# Shaping a nanobody against a killer suppression protein

An arginine sits beside an aspartate in a loop of the killer suppression protein from Chloroflexota, and in the starting design two aromatic rings of a nanobody rested against it. The site stretched from this loop across strands to a pair of helices, and all three of the nanobody's binding loops (CDR1, CDR2 and CDR3) reached it.

Target sequence: MDVYFASERLAKLLQTPRACTREFGPANAKWIPRRLDNLRFAANLHVMYSLPGGLHPLHGDRAETFAIKLQHGYRLIIAPADTPPPRKPDGGLDLEAIRSVTVLAVEDYHD

Starting nanobody: QVQLVESGGGLVQPGRSLRLSCAASGYLISFLTRAWYRQAPGKQRELVASISYGGRAKYADSVKGRFTISRDNGKNTVYLQMNSLKPEDTAVYYCNVLYHDYWGQGTQVTVSS

Structure prediction before any mutation:
């Protein structure tokens, strides 16, 4: 898929191994690039369900965003890049039609 | 579109307190880590504090023990409680989503001796 970032600062942080190690630790400095590579090579967003880290739809005030697992309770947070996003007739997101995503953040989710 | 509005700045004497507010609109930012930054005249903008959706806070060393960041997820608002204010805390204070590039007008905090 096409992978965009919410800001240039976020893009630089997530693509700089030393900065990732300092901010998210050494394990996540390895895993963040691997998750970004998976997003880039996946044909559509639905494919991410079958890849390492999974795809977790978020709900409530986080609706129409998704989390991908990292280490130590961290998550890579993404959303469809298209505005409006592709939808099914029932109004739900059409994940097989989503071919562009925006990386919004890396969040510390302690479940 | 994301909009973040800072408020609560003012002129105070050293040792006093202020509480800043950051109201946000836009559904994509309500659950992201929010942060307070500050910029003194002629200096670079620096990270002061951040808070995750779950309430995990981090602080710059210069403000630890004096500043407390908090959030009300029901109001989509983040606060910065600033105690024991020093002249060195004089700056324009900005809120943002952590590592995002959009900047509002900020709110001026002036601590005069």
């Amino acid at each position: 898929m096409d992978v965009y970032f919410a800001s240039e600062r976020l893009a630089k942080l997530l693509q700089t191994p030393r900065a990732c190690t300092r901010e998210f630790g050494p394990a996540n400095a390895k895993w963040i690039p691997r998750r970004l590579d998976n997003l880039r090579f996946a044909a559509n967003l639905h494919v991410m369900y079958s890849l390492p880290g999974g795809l977790h739809p978020l709900h409530g005030d986080r609706a129409e965003t998704f989390a991908i697992k990292l280490q130590h309770g961290y998550r890579l947070i993404i959303a469809p890049a298209d505005t409006p996003p592709p939808r099914k007739p029932d109004g739900g997101l059409d994940l097989e039609a989503i071919r562009s995503v925006t990386v919004l953040a890396v969040e510390d989710y302690h479940d | 579109q994301v909009q973040l509005v800072e408020s609560g700045g003012g002129l105070v004497q050293p040792g006093r307190s202020l509480r800043l507010s950051c109201a946000a609109s836009g559904y994509l930012i309500s659950f992201l880590t929010r942060a307070w930054y500050r910029q003194a005249p002629g200096k670079q903008r620096e990270l002061v504090a951040s808070i995750s959706y779950g309430g995990r806070a981090k602080y710059a060393d210069s403000v630890k023990g004096r500043f407390t960041i908090s959030r009300d997820n029901g109001k989509n608002t983040v606060y910065l409680q600033m105690n024991s204010l020093k002249p060195e805390d004089t700056a324009v204070y900005y809120c943002n989503v952590l590592y995002h590039d959009y900047w509002g007008q900020g709110t001026q905090v002036t601590v005069s001796s």

Every structure and outcome described here was computed, and none was measured. Each mutant was made from the current lead, the best design up to that point, and compared with it. Residues are numbered sequentially along each chain, without an antibody numbering scheme.

## The tyrosines of CDR2 and CDR3

The first mutation was Tyr53 to Trp, in CDR2, where the tyrosine lay against that loop arginine, the target's Arg62. The mutant was predicted to bind worse, and the starting design remained the lead. The complex could not be modelled reliably, so it is only an inference that the larger indole ring fitted poorly beside the loop.

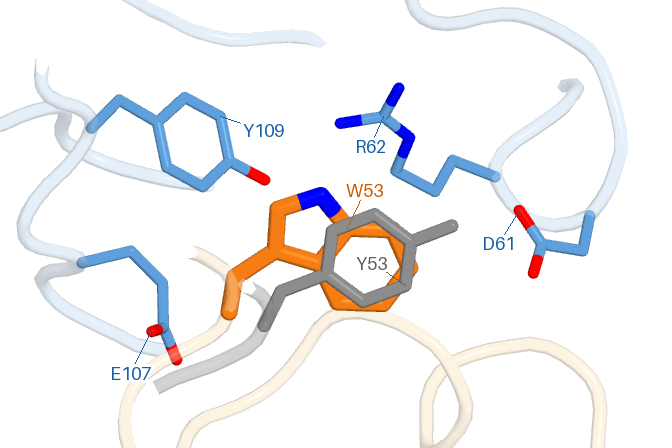
Tyr53 to Trp is overlaid on the earlier pose, with the old side chain in gray, the new one in orange, and target residues Asp61, Arg62, Glu107 and Tyr109 in blue. Each close-up shows one of several predicted models, with close polar atoms joined by dashes; the text goes by what most predictions agree on, which may be fewer bonds.

In CDR3, Tyr99 touched the target's Leu13 and Glu23, hydrogen-bonded to Glu23, and made a backbone hydrogen bond to target Ser7. Changing Tyr99 to Glu gave a predicted loss and was not kept. No dependable pose emerged, but the mutation probably removed useful ring packing while bringing a negative charge close to Glu23.

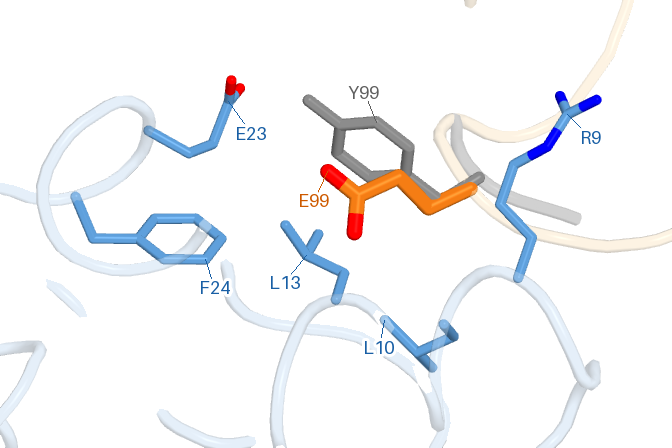
Tyr99 to Glu is overlaid on the earlier pose near target Leu10, Leu13 and Glu23.

Tyr102 to Asn altered a CDR3 residue that had no lasting contact with the target. This mutation was expected to help, and the mutant became the current lead. Asn102 made no stable contact either, and the nanobody's Arg56 lost its hydrogen bond and packing with target His110, so the contacts do not explain the gain.

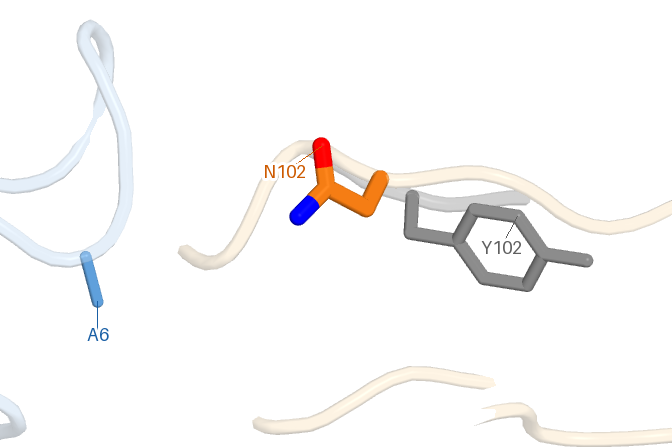
Tyr102 to Asn is shown with target Ala6.

The next mutant combined Tyr99 to Met with Asn102 to Arg. Asn102 lay off the interface, while Tyr99 had its earlier contacts plus a main-chain hydrogen bond with target Leu10. The pair brought a large predicted loss and was dropped. With no trustworthy pose, the missing ring and the added positive charge both remain possible causes.

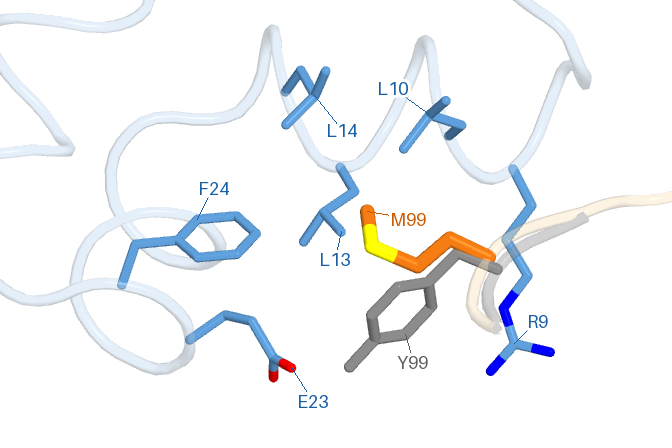
Tyr99 to Met is overlaid on the earlier pose among target Leu10, Leu13, Glu23 and Phe24.

Tyr53 to His came together with His100 to Leu. In this lead Tyr53 only grazed target Arg62, while His100 in CDR3 rested on target Ala6 and hydrogen-bonded to the backbone of target Leu104. Predicted binding was far worse, and the lead stood. The new pose was uncertain. A leucine side chain cannot form that hydrogen bond, although neither mutation can be blamed alone.

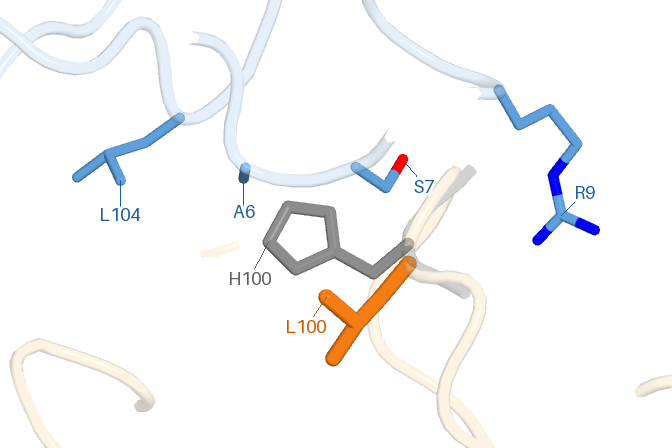
His100 to Leu is shown with target Ala6, Ser7, Arg9 and Leu104.

## Along the target's acidic C-terminal stretch

Ser52 to Lys placed a long, positive side chain at a CDR2 position that had made no consistent contact. Predicted binding was about the same, and serine stayed. Lys52 formed salt bridges with target Asp108 and Asp111, but the nanobody lost the bridge from its Arg56 to Asp108 and the main-chain bond from its Tyr99 to target Leu10. The new interactions may simply have offset the lost ones.

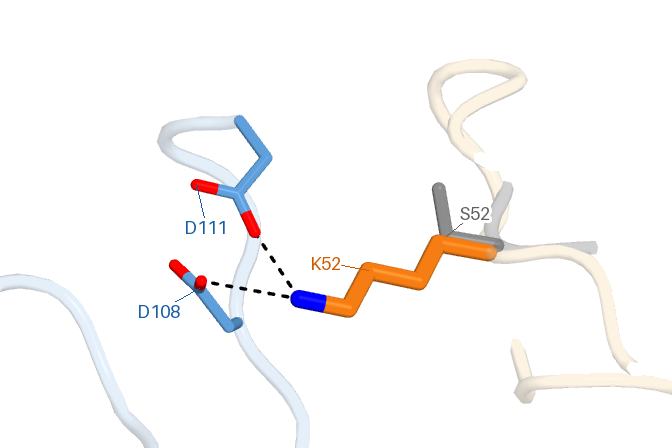
Ser52 to Lys is shown with target Asp108 and Asp111.

In CDR1, Leu32 leaned against the target's Glu107. The mutation Leu32 to Arg was expected to hurt badly and was discarded. The mutant could not be placed with confidence. Although a nearby glutamate might seem to invite arginine, the target's Ile77 and Leu104 also lie close, and this nonpolar strand surface may suit only a modest aliphatic side chain.

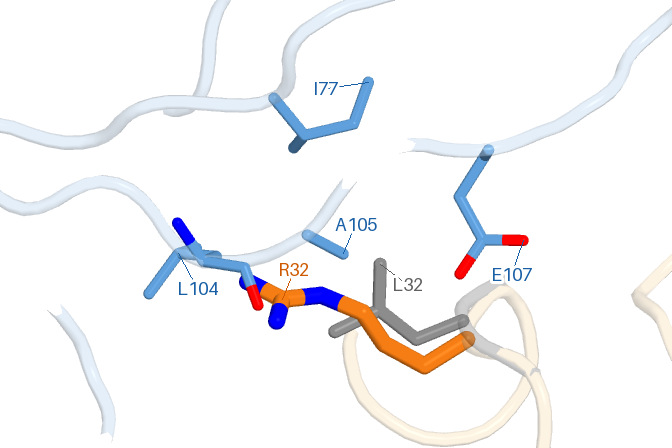
Leu32 to Arg is overlaid on the earlier pose beside target Ile77, Leu104, Ala105 and Glu107.

## CDR1 at the strands and CDR3 at the helices

Ile29 to Val shortened a CDR1 side chain that had no persistent contact with the target. The prediction was essentially unchanged, and the lead kept isoleucine. Valine did not engage the target either, which fits a conservative change at a position contributing little directly.

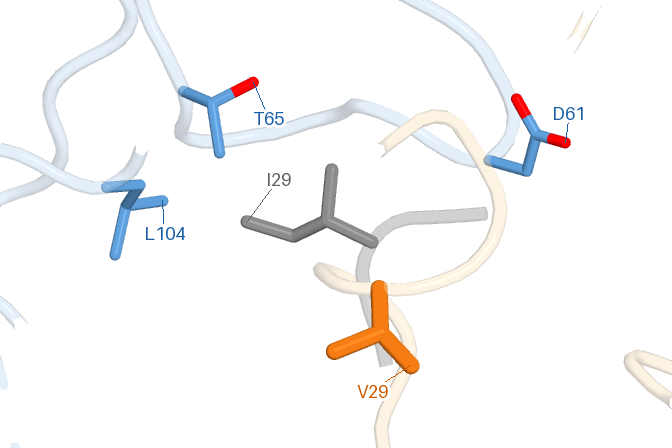
Ile29 to Val is shown with target Asp61, Thr65 and Leu104.

Another mutant paired Leu28 to Tyr with Tyr99 to His. Leu28, in CDR1, had no regular partner, whereas Tyr99 engaged target Ser7, Leu10, Leu13 and Glu23. The result was a predicted gain, and both mutations passed into the current lead. Tyr28 now lay against target Thr65, Ala79 and Leu104, while His99 preserved the contacts of the tyrosine it replaced. The added packing on the strands is a plausible explanation, but neither mutation was tested separately.

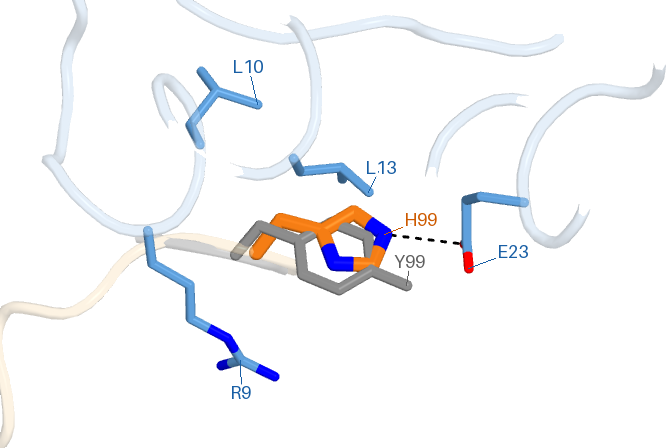
Tyr99 to His is shown with target Arg9, Leu10, Leu13 and Glu23.

Phe31 to Gly removed a CDR1 ring that had rested on target Arg62, Thr65 and Ile77. The mutant was predicted to bind better and became the current lead. Gly31 only brushed target Arg62, Glu107 and Tyr109, but its neighbours found new partners. Tyr28 reached target Glu64, Ser30 met target Asp61, and Leu32 traded target Glu107 for Leu104. Less bulk, or glycine's backbone freedom, probably let the whole loop settle, showing how a residue with contacts of its own may still hold back its neighbours.

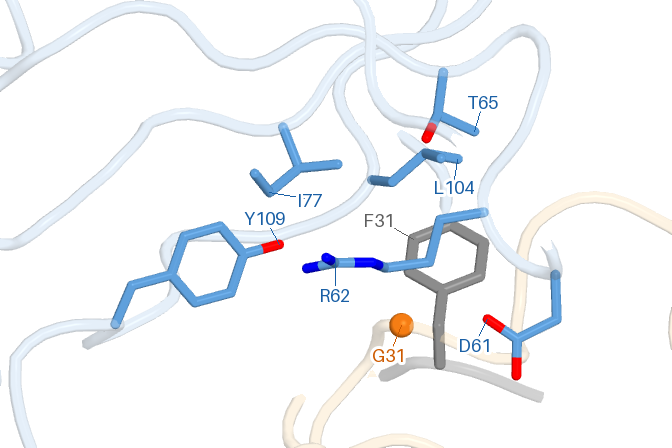
Phe31 to Gly is shown with target Asp61, Arg62, Thr65, Ile77, Leu104 and Tyr109.

## Polar contacts of CDR2 and CDR3

By now the nanobody's Tyr53 lay against target Asp61 and Arg62 and hydrogen-bonded to Asp61. Changing Tyr53 to Arg produced a predicted loss, so tyrosine was retained. Arg53 formed a salt bridge with Asp61, but it also lay against the positively charged Arg62. Repulsion there, along with the loss of the ring, may have outweighed the bridge.

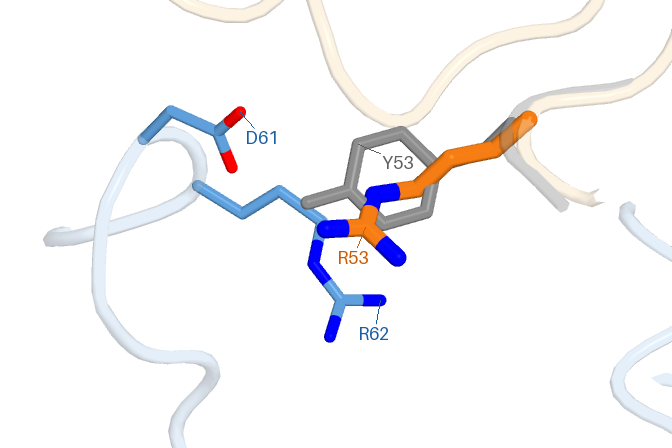
Tyr53 to Arg is shown with target Asp61 and Arg62.

Asp101 to Arg reversed the charge of a CDR3 residue that touched target Ser7 and Arg9 and hydrogen-bonded to the backbone of Glu8 and Arg9. A large predicted loss ruled this mutant out, and no reliable pose was found. The target's Glu8 and Arg9 begin a helix, where exposed backbone NH groups favor a small, negative acceptor. Aspartate probably capped that helix end in a way arginine could not.

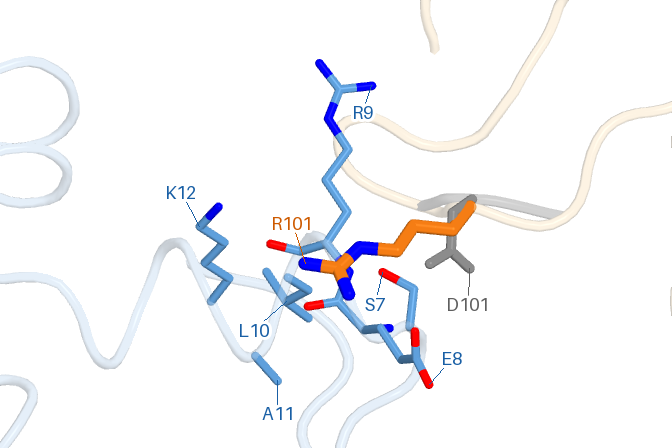
Asp101 to Arg is overlaid on the earlier pose near target Ser7, Glu8, Arg9 and Lys12.

Arg56, in CDR2, now rested against target Asp111 and formed a salt bridge with it. Arg56 to Lys made little difference to predicted binding and was not adopted. Lys56 had only a glancing contact with target His110. The bridge therefore seems to have been worth little, as is common for charge pairs exposed to water.

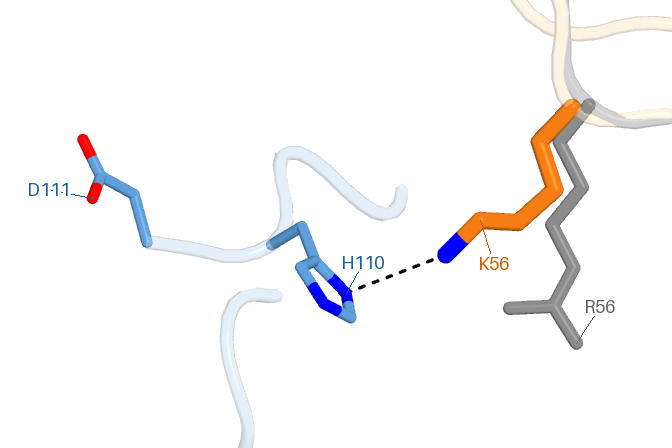
Arg56 to Lys is shown with target His110 and Asp111.

## CDR3 beside the target's Glu23

Leu98 to Asn put a polar amide in place of a CDR3 leucine that only skimmed target Glu23. It was expected to hurt greatly, and leucine stayed. Asn98 made the same faint contact, so the interface contacts offer no explanation. Leucine may instead have supported the shape of the nanobody's own loops.

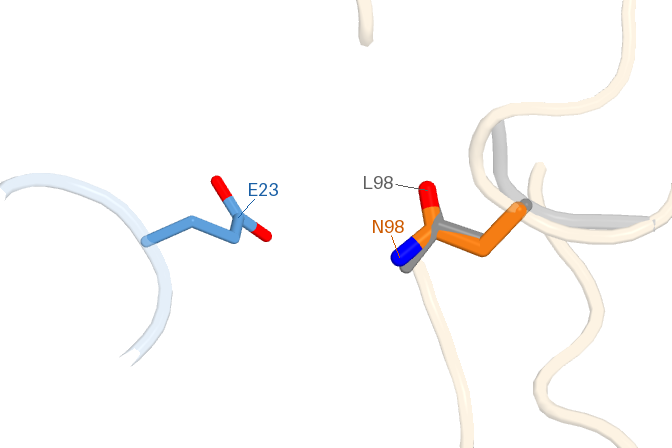
Leu98 to Asn is shown with target Glu23.

Next door, His99 to Trp enlarged the ring that lay against target Leu13 and hydrogen-bonded to target Glu23. The prediction held level, and histidine remained in the lead. Trp99 kept the backbone bonds and existing packing, lost the hydrogen bond to Glu23, and spread onto target Arg9 and Leu10. The nanobody's His100 also gained a backbone bond to Arg9. These additions may have made up for the lost bond, at a position that seemed to accept rings of several sizes.

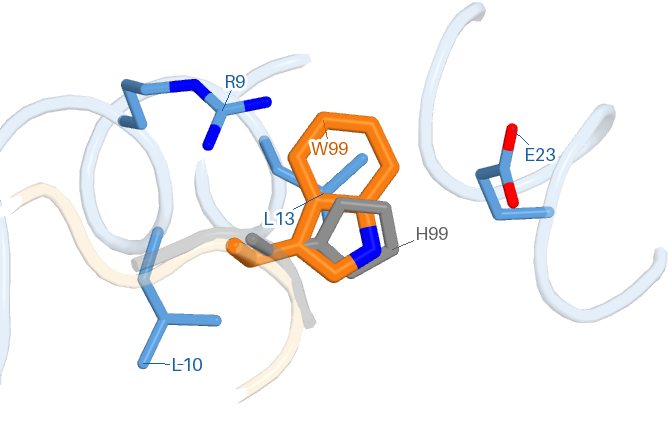
His99 to Trp is shown with target Arg9, Leu10, Leu13 and Glu23.

## The target's Arg62 loop and nearby strands

Tyr53 to Glu put an acid where the CDR2 ring had engaged target Asp61 and Arg62. The mutant was predicted to bind far worse and was set aside. Glu53 held no lasting contact with the target. It was probably repelled by Asp61, and it gained no bridge to Arg62 in return for the ring's packing and hydrogen bond.

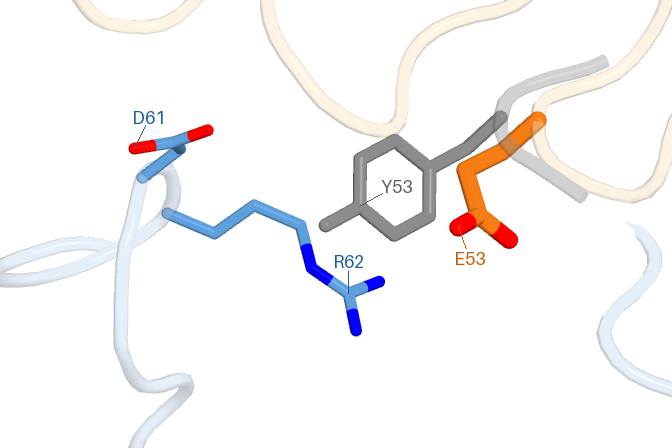
Tyr53 to Glu is shown with target Asp61 and Arg62.

Gly31 to Ile added a branched side chain where glycine had lightly touched target Arg62, Glu107 and Tyr109. The predicted loss was large, and glycine was kept. Ile31 pressed against Arg62, but the nanobody's Tyr28 lost target Glu64 and Ala79, and its Ser30 lost target Asp61. As with phenylalanine, bulk here appeared to keep the rest of CDR1 from seating.

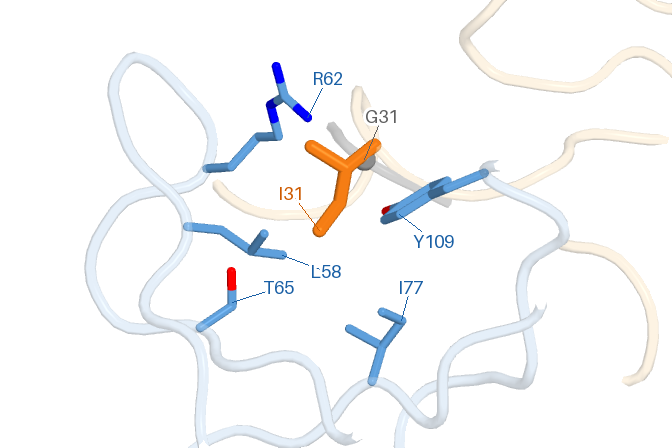
Gly31 to Ile is shown with target Leu58, Arg62, Thr65, Ile77 and Tyr109.

Leu32 to Phe exchanged one hydrophobic residue for another where CDR1 met target Ile77 and Leu104. Binding was expected to be much worse, so the lead was unchanged. The modelling gave no convincing pose. Taken with the arginine mutant, the result suggests a space that fits leucine and resists anything larger, even when nonpolar.

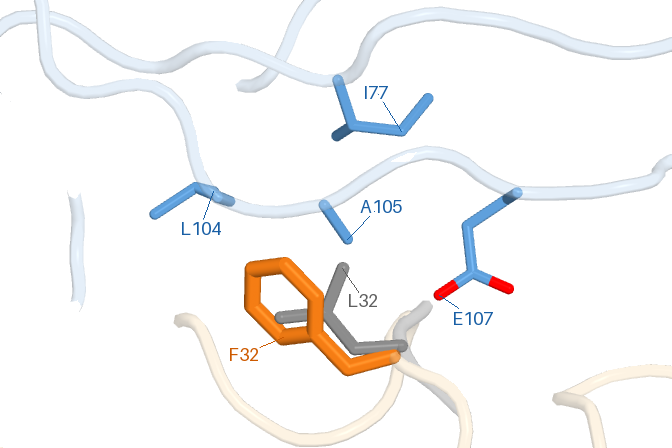
Leu32 to Phe is overlaid on the earlier pose beside target Ile77, Leu104, Ala105 and Glu107.

Tyr53 to His was also combined with His100 to Lys, altering both the ring against target Asp61 and Arg62 and the histidine that touched target Ala6 and bonded to the Leu104 backbone. The pair gave a large predicted loss and was not carried forward. The pose was again doubtful. Histidine may lack tyrosine's reach, and flexible lysine may hold a backbone bond poorly, but the two effects cannot be separated.

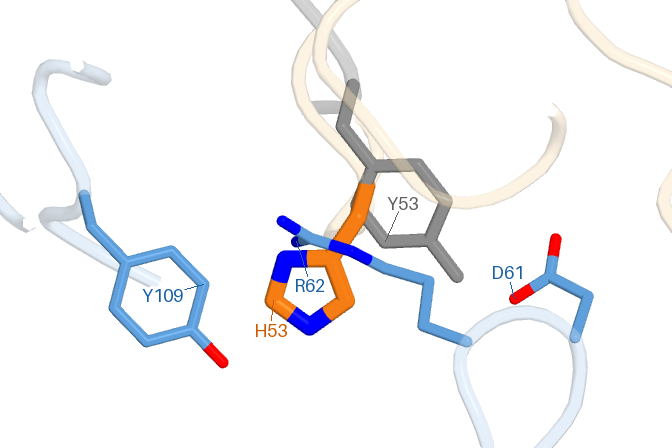
Tyr53 to His is shown with target Asp61, Arg62 and Tyr109.

## The whole interface

The best design carried Leu28 to Tyr, Phe31 to Gly, Tyr99 to His and Tyr102 to Asn. It was predicted to bind far better than the starting nanobody, and its interface was modelled with confidence.

Final nanobody: QVQLVESGGGLVQPGRSLRLSCAASGYYISGLTRAWYRQAPGKQRELVASISYGGRAKYADSVKGRFTISRDNGKNTVYLQMNSLKPEDTAVYYCNVLHHDNWGQGTQVTVSS

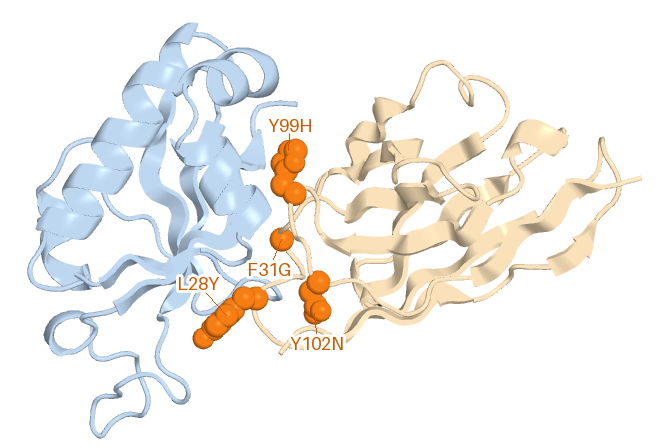
The final complex is shown with the target in pale blue, the nanobody in pale orange, and the side chains that differ from the start as orange spheres.

Against this target, the predictions favor a CDR1 that lies close to the strands. That meant glycine at position 31, leucine at 32 against target Ile77 and Leu104, and a tyrosine at 28 over target Thr65, Ala79 and Leu104, though this tyrosine arrived as one of a pair. The nanobody's Thr33, never varied, hydrogen-bonded to target Glu107. In CDR2, the predictions favor a neutral tyrosine at 53, able to contact both of the target's oppositely charged Asp61 and Arg62.

In CDR3, they favor an aromatic ring at 99 beside target Leu13 and Glu23, and aspartate at 101 at the start of the target's helix. Histidine at 100, bonded to the target's backbone, also looks worth keeping, although it was changed only in double mutants. Leucine at 98 and asparagine at 102 were preferred for reasons the contacts did not reveal.

Salt bridges from positions 52 and 56 to the target's acidic tail made little predicted difference. What the predictions advise against is bulk at 31, anything larger than leucine at 32, a charge or a bigger ring at 53, an acid at 99, and a charge reversal at 101.